User: The target is the beta subunit of citrate lyase from Budviciaceae, possibly just one domain of it.

Target sequence: MDLLRTLLFLPGNNPGMLQNGGVFGADAVILDLEDAVSPQEKDSARRLVSHALCKVNYGNSRKVVRINPLDCGGAQDIAAIVPCEPDALVLPKIDNVEMLRDVVALIEHAERPGQKPVRIIPYWKPR

Starting minibinder, 65 residues: HNYSLMLAIEFSKDENGNLEAELIEDEGSKLTREDRIKMVKDMMDEAKGEPNIYRALKKVLEKLQ

Co-folded model of the target and the binder:
Amino acid sequence: MDLLRTLLFLPGNNPGMLQNGGVFGADAVILDLEDAVSPQEKDSARRLVSHALCKVNYGNSRKVVRINPLDCGGAQDIAAIVPCEPDALVLPKIDNVEMLRDVVALIEHAERPGQKPVRIIPYWKPR
Amino acid sequence: HNYSLMLAIEFSKDENGNLEAELIEDEGSKLTREDRIKMVKDMMDEAKGEPNIYRALKKVLEKLQ
Repeated sequence: MDLLRTLLFLPGNNPGMLQNGGVFGADAVILDLEDAVSPQEKDSARRLVSHALCKVNYGNSRKVVRINPLDCGGAQDIAAIVPCEPDALVLPKIDNVEMLRDVVALIEHAERPGQKPVRIIPYWKPR
Repeated sequence: HNYSLMLAIEFSKDENGNLEAELIEDEGSKLTREDRIKMVKDMMDEAKGEPNIYRALKKVLEKLQ
């Protein structure tokens, strides 16, 4: 089972990297709105990543977006990103089931009718 | 924000709308198998009121054991 053999990280605030990320044939591209993006650039990165998902051809690469924590812009990320049909979202710093339930609900709300459900990859903190 | 000490699980929906979960092999993870088992059990205890999540986590626990 070789689900994630090659990963290509693409900072969400870097339009050149976002535009060219599909040429390398990675198993997954990770479009990053979190640690790679300064707080001042979060809104513009969200727009760049949304646009890249709709316009850039990533080929057979799995399209993964790492969003911000729910209380730090993550809900806005979900609303903008999910309709652009990423394959999965990475959720940083999940520390309770209620938070996961909230994310599931937000994703389902943002999905368009007939859209393939977006997969969810929470990273859980130990208590 | 140390991801090496975090547990990554992928959730998806199957053909019947049931929630499924799968452990992710994360490069750089420092969690032991026993750490993962404890964390999944803690999450299941918290998820008692969320049958869809509870059921998915139970399958992950079964694969860890």

How does this design sit on the target?

Model: The structures and outcomes here are computed, not measured, with each effect inferred from how the predicted interfaces compare. The binder's first strand pairs with a target strand, making backbone hydrogen bonds from Leu7, Ile9 and Phe11 to the target's Trp124, Pro122 and Ile120, respectively. Binder Glu10 forms salt bridges with target Arg62 and Arg119, and binder Lys13 with target Glu108. From the binder's helical portion, Glu46, Ala47, Glu50 and Ile53 cover the target helix bearing Val97, Leu100 and Arg101. This design is the first parent, and any mutant that scores above the parent takes its place.

User: What happens with Glu10 to Trp? Besides its two salt bridges, the glutamate lies against target Arg119 and Ile121.

Model: The mutant scores far below the parent and has no reliable predicted placement. Tryptophan cannot balance the arginines' charge, and its bulky ring probably fits poorly between them.

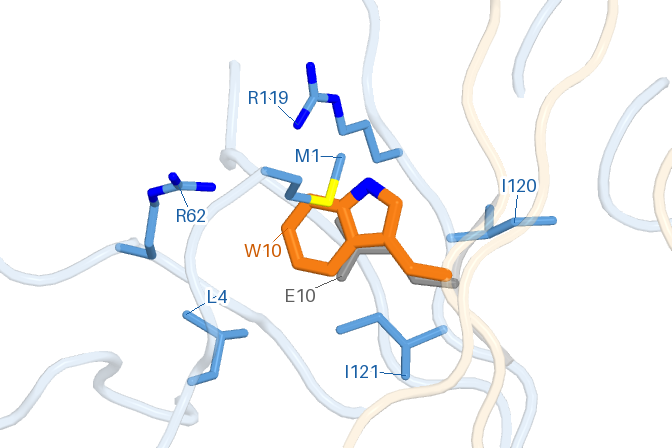
Glu10 to Trp near target Arg62, Arg119 and Ile121, with the old side chain gray, the new one orange and target residues blue. Only one of the repeated predictions is pictured each time, with dashes for its possible hydrogen bonds; some don't hold up in repeat predictions, and the text doesn't count them.

User: How about Leu5 to Asn, Gly28 to Asp and Arg36 to His together? Leu5 grazes target Trp124 and Pro126, while the others have no consistent contact.

Model: This one scores above the parent, so all three carry forward. Asn5 brushes the same residues plus Lys125, and binder Met39 now rests against that lysine too. Asp28 and His36 stay clear of the target. These small shifts do not single out a responsible replacement.

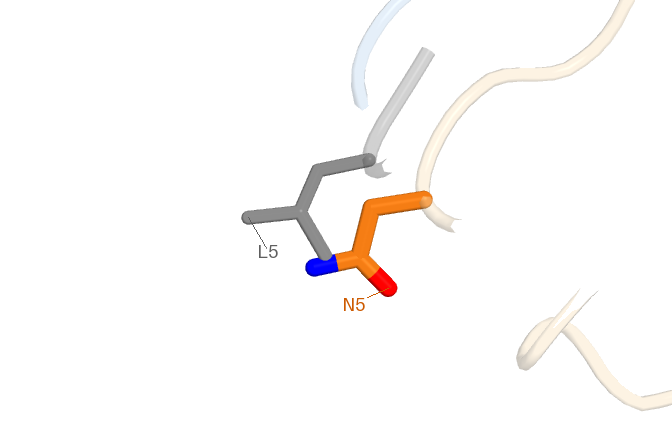
Leu5 to Asn, with no target residue near enough to draw.

User: And Phe11 to Ser, Asp42 to Ser and Glu46 to Gly? Phe11 nestles against target Leu100 and Pro122, and Asp42 makes no lasting contact. Glu46 touches target Val97, hydrogen-bonds to its backbone and, in this parent, pairs with Arg127.

Model: The combination scores far below the parent, and its binding mode is uncertain. Losing the aromatic ring, losing the glutamate's bonds or loosening a helix with glycine could each contribute.

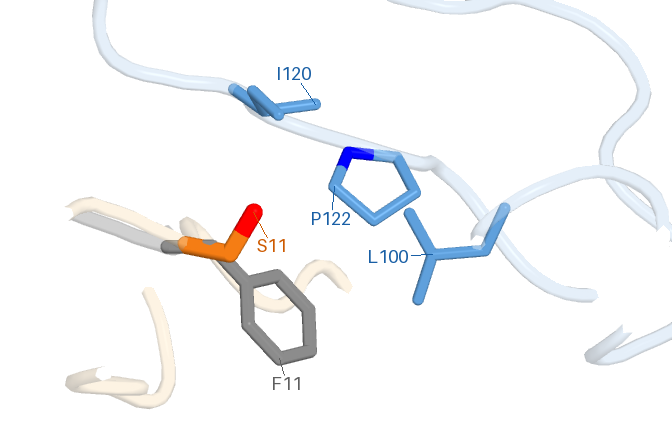
Phe11 to Ser, overlaid on the parent's pose beside target Leu100, Ile120 and Pro122.

User: What if only Glu46, with those links to target Val97 and Arg127, goes to Met?

Model: That alone scores far below the parent, with no trustworthy pose. Methionine has similar reach and suits a helix, so the likely problem is the missing carboxylate, which accepts the backbone hydrogen bond and offsets the arginine's charge.

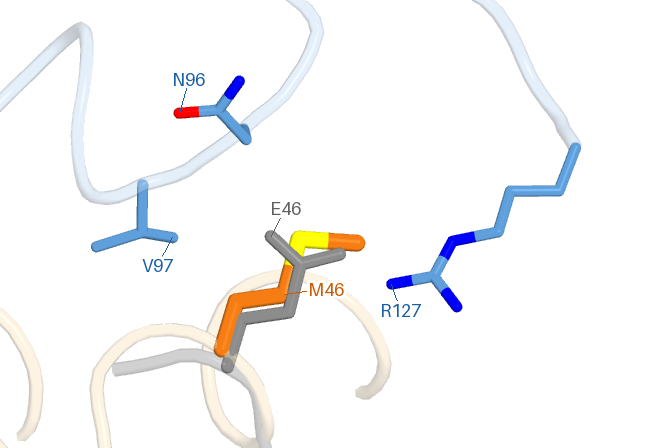
Glu46 to Met, overlaid on the parent's pose near target Asn96, Val97 and Arg127.

User: Consider Tyr3 to Leu, Asp42 to Glu and Glu46 to Asp. Tyr3 hydrogen-bonds to target Arg66 and leans on Tyr123, and the two acids sit as before.

Model: The mutant scores below the parent. Leu3 only skims Arg66, and Glu42 just reaches Arg127. Asp46 still touches Val97 but loses both polar links, and binder Met39 loses contact with target Trp124. Aspartate may be too short here, though the tyrosine's removal could also explain the drop.

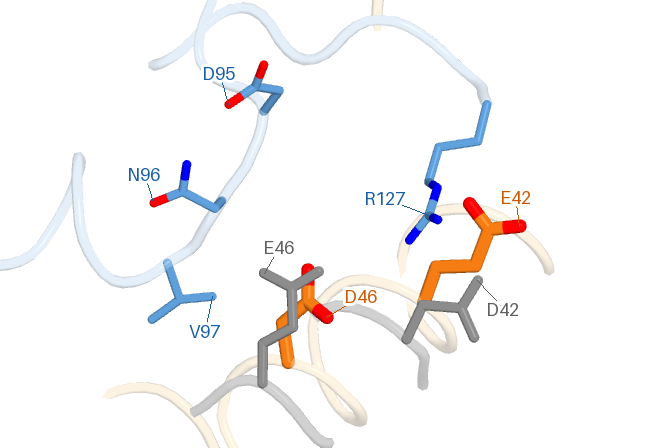
Glu46 to Asp and Asp42 to Glu, with target Asn96, Val97 and Arg127.

User: What does Asn18 to Arg do? It sits on the binder's second strand with no regular target partner.

Model: It scores above the parent and is kept. Arg18 finds no partner either, so the contacts do not explain the gain.

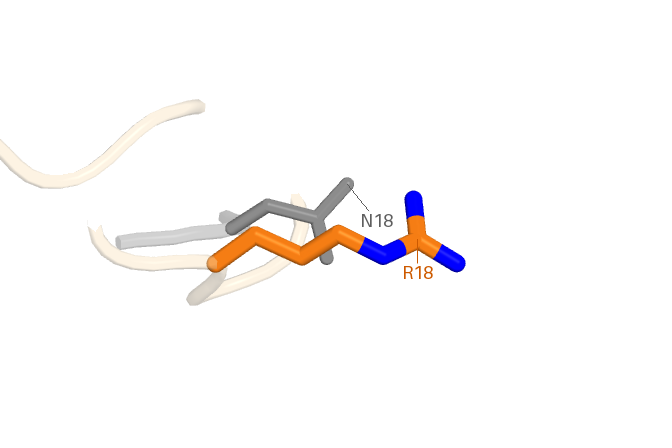
Asn18 to Arg, with no target residue within drawing range.

User: What about Asp42 to Ser by itself? In the current parent, this helix residue lightly touches target Arg127.

Model: The result is a score below the parent's. Ser42 loses that contact. A negative charge near the arginine may help even without a firm salt bridge.

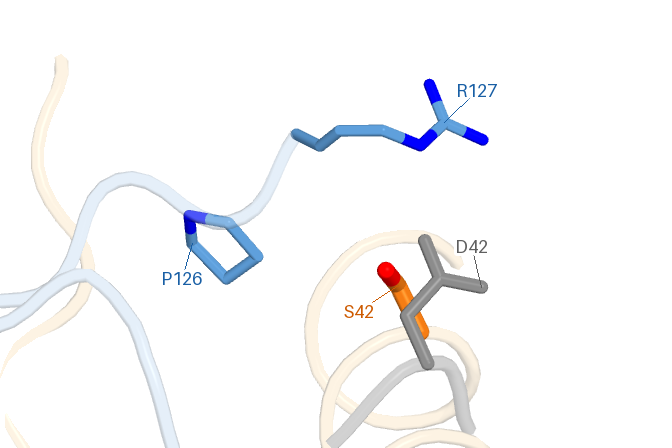
Asp42 to Ser beside target Pro126 and Arg127.

User: Take Ile9 to Thr, Ser12 to Val and Ile24 to Val. Ile9 now grazes target Ile120, Ile121 and Pro122, Ser12 lies against Arg119, and Ile24 meets Ile121.

Model: Together they score far below the parent, and the prediction cannot place the binder with confidence. Trimming both isoleucines may weaken hydrophobic packing around the paired strand, or valine may crowd Arg119. Their effects cannot be separated.

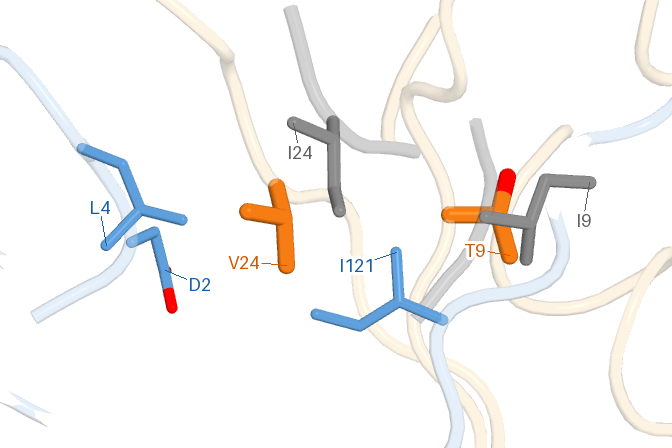
Ile9 to Thr and Ile24 to Val, with target Asp2, Leu4 and Ile121.

User: How do Phe11 to Gln, Glu22 to Asp and Glu25 to Asp fare? Phe11 occupies the patch at target Leu100 and Pro122, Glu22 rests on target Met1, and Glu25 brushes it.

Model: They score far below the parent, without a dependable pose. Both mutants that make position 11 polar fall sharply, which suggests that the patch favors a hydrophobic partner. Each carries other replacements, though, so this remains an inference.

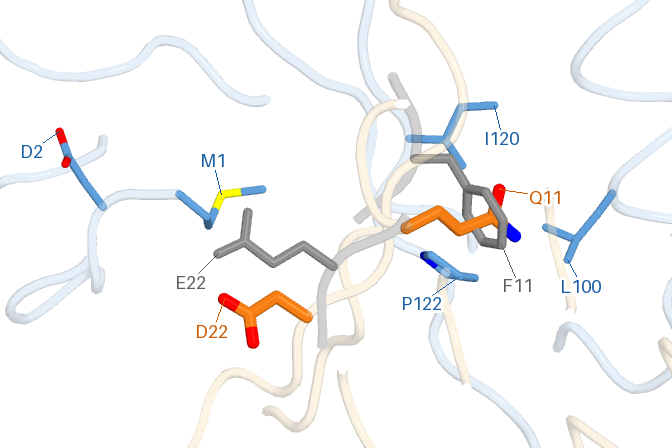
Phe11 to Gln and Glu22 to Asp, with target Met1, Leu100, Ile120 and Pro122.

User: And Tyr3 to Val, Ala8 to Val and Ile24 to Tyr? Tyr3 and Ala8 both touch target Tyr123, Tyr3 also bonds to Arg66, and Ile24 sits against Ile121.

Model: This mutant scores far below the parent, and how it would dock is unclear. Valine cannot make the tyrosine's hydrogen bond, and the larger side chains at 8 and 24 may crowd the target's strand. Any of the three could be at fault.

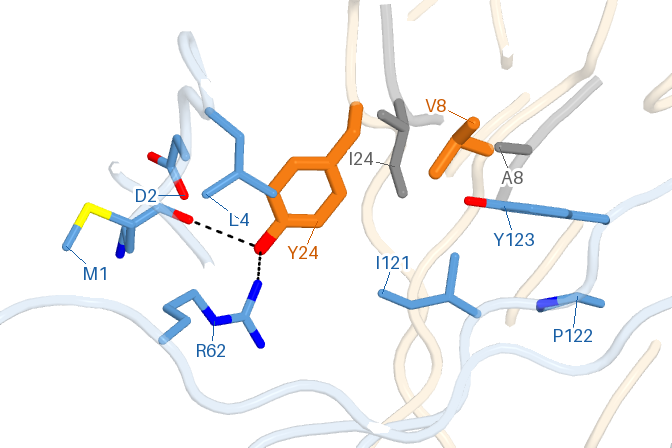
Ile24 to Tyr and Ala8 to Val, with target residues including Ile121, Pro122 and Tyr123.

User: What comes of Ala21 to Gly, a second-strand position that does not engage the target?

Model: It scores above the parent and becomes the new one. Gly21 also stays off the target. Glycine usually destabilizes strands, and the contacts offer no reason for this result.

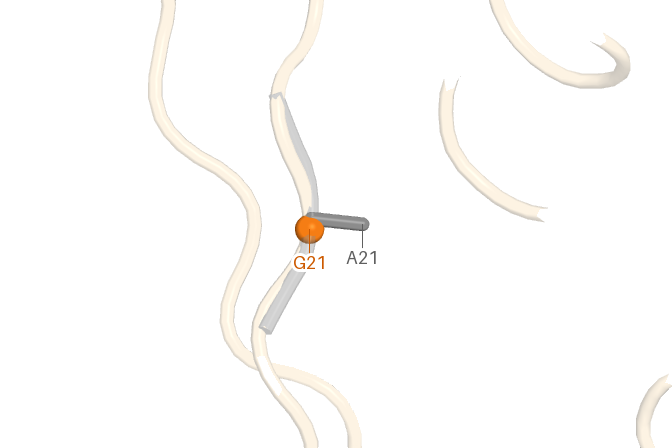
Ala21 to Gly, with no target residue close enough to show.

User: Does Glu27 to Pro matter? It lies in a binder loop with no persistent target contact.

Model: The mutant scores about level with the parent, so Glu27 stays. Proline adds no contact, and the loop apparently tolerates its rigid backbone.

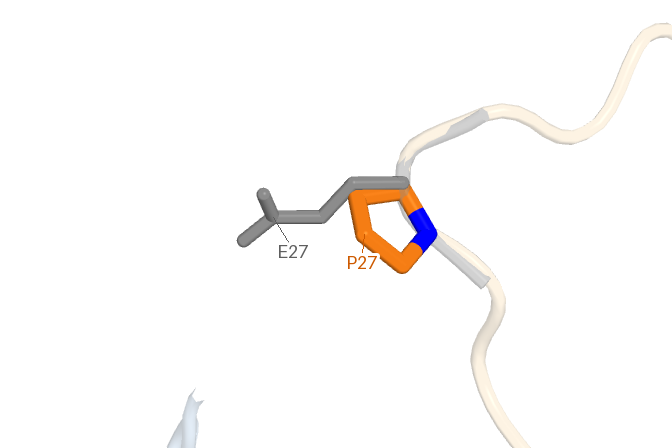
Glu27 to Pro, with no target residue near enough to appear.

User: What about Glu10 to Met, at the position bridging target Arg62 and Arg119 and touching Ile121?

Model: It scores below the parent. Met10 still lies against Arg119 and Ile121, but both salt bridges are gone. Both neutral replacements tried here do worse than glutamate, which points to charge. The milder drop than with tryptophan may reflect a slimmer, more flexible chain, although the parents differ.

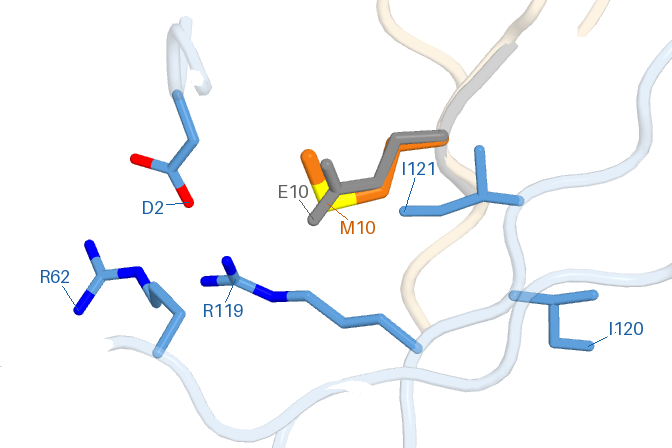
Glu10 to Met among target Arg62, Arg119 and Ile121.

User: And Lys59 to Gln, on the binder's second helix and off the interface?

Model: The two designs score about the same, and the parent stands. Gln59 gains no target contact, so this charge seems to matter little.

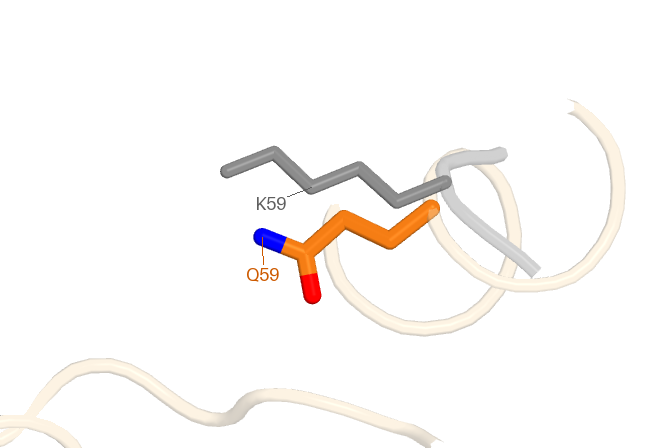
Lys59 to Gln, with no target residue in drawing range.

User: How does the binder's Glu34 to Ala do? It is in the first helix and has no stable target partner.

Model: Its score roughly matches the parent's, and it is not kept. Ala34 makes no contact either, and alanine's comfort in helices probably makes the exchange easy.

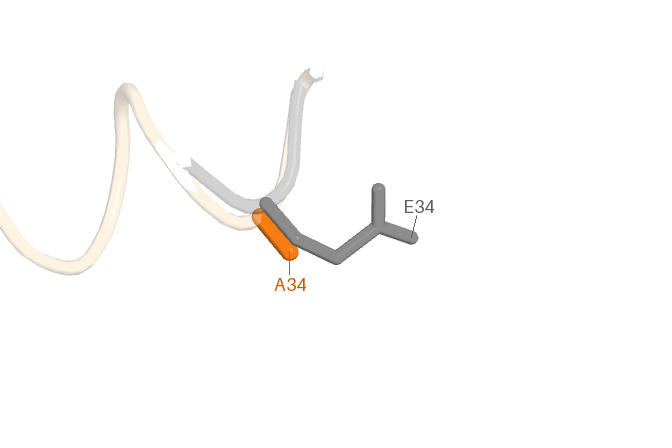
Binder Glu34 to Ala, with no target residue close enough to include.

User: What of Asn2 to Asp, Asn52 to Gly and Lys59 to Gln together? None of the old residues maintains a target contact.

Model: The mutant scores about even with the parent, which remains in place. The new residues also stay off the target, consistent with the lack of effect.

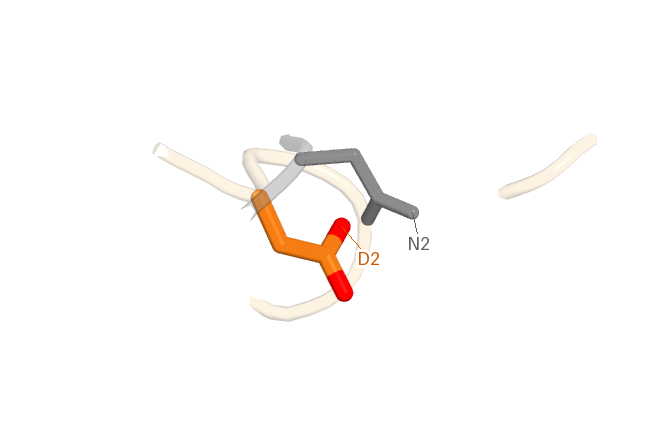
Asn2 to Asp, with no target residue near enough to display.

User: Which design is best overall?

Model: It is the one carrying Leu5 to Asn, Asn18 to Arg, Ala21 to Gly, Gly28 to Asp and Arg36 to His. It scores far above the start and has a confidently predicted interface, though whether it really binds is unknown.

Final sequence: HNYSNMLAIEFSKDENGRLEGELIEDEDSKLTREDHIKMVKDMMDEAKGEPNIYRALKKVLEKLQ

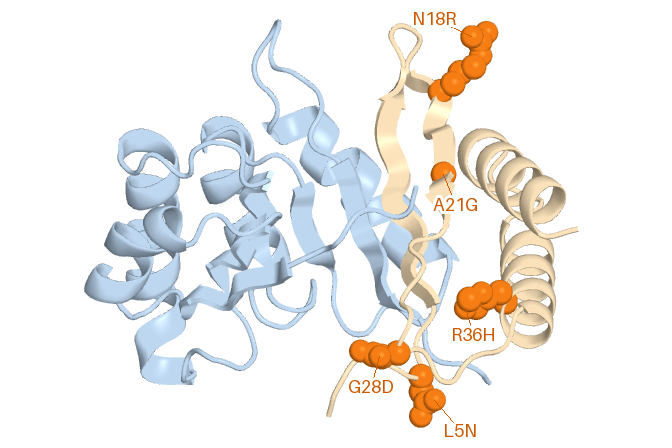
The final complex, with the target pale blue, the binder pale orange and side chains that differ from the start as orange spheres.

User: What does this target want from a binder?

Model: The predictions favor a strand that pairs with the target's stretch from Ile120 to Trp124, backed by helices covering Val97, Leu100 and Arg101. The clearest preferences are for glutamate at binder position 10, facing target Arg62 and Arg119, and at 46, reaching the backbone of target Val97. Aspartate is also favored over serine at 42, near target Arg127.

Combined replacements suggest, less firmly, keeping a large hydrophobe at binder position 11, tyrosine at 3, small residues at 8 and 12, and isoleucine at 9 and 24. The binder's Lys13 and Glu50 supply salt bridges, and Met6, Met39, Met43, Ala47 and Ile53 supply packing, but these are untested.

The modelled gains come from positions with little or no target contact, so those are worth exploring, even though several such changes do nothing. The predictions argue against neutralizing the interface acids, making position 11 polar or adding bulk beside the paired strand.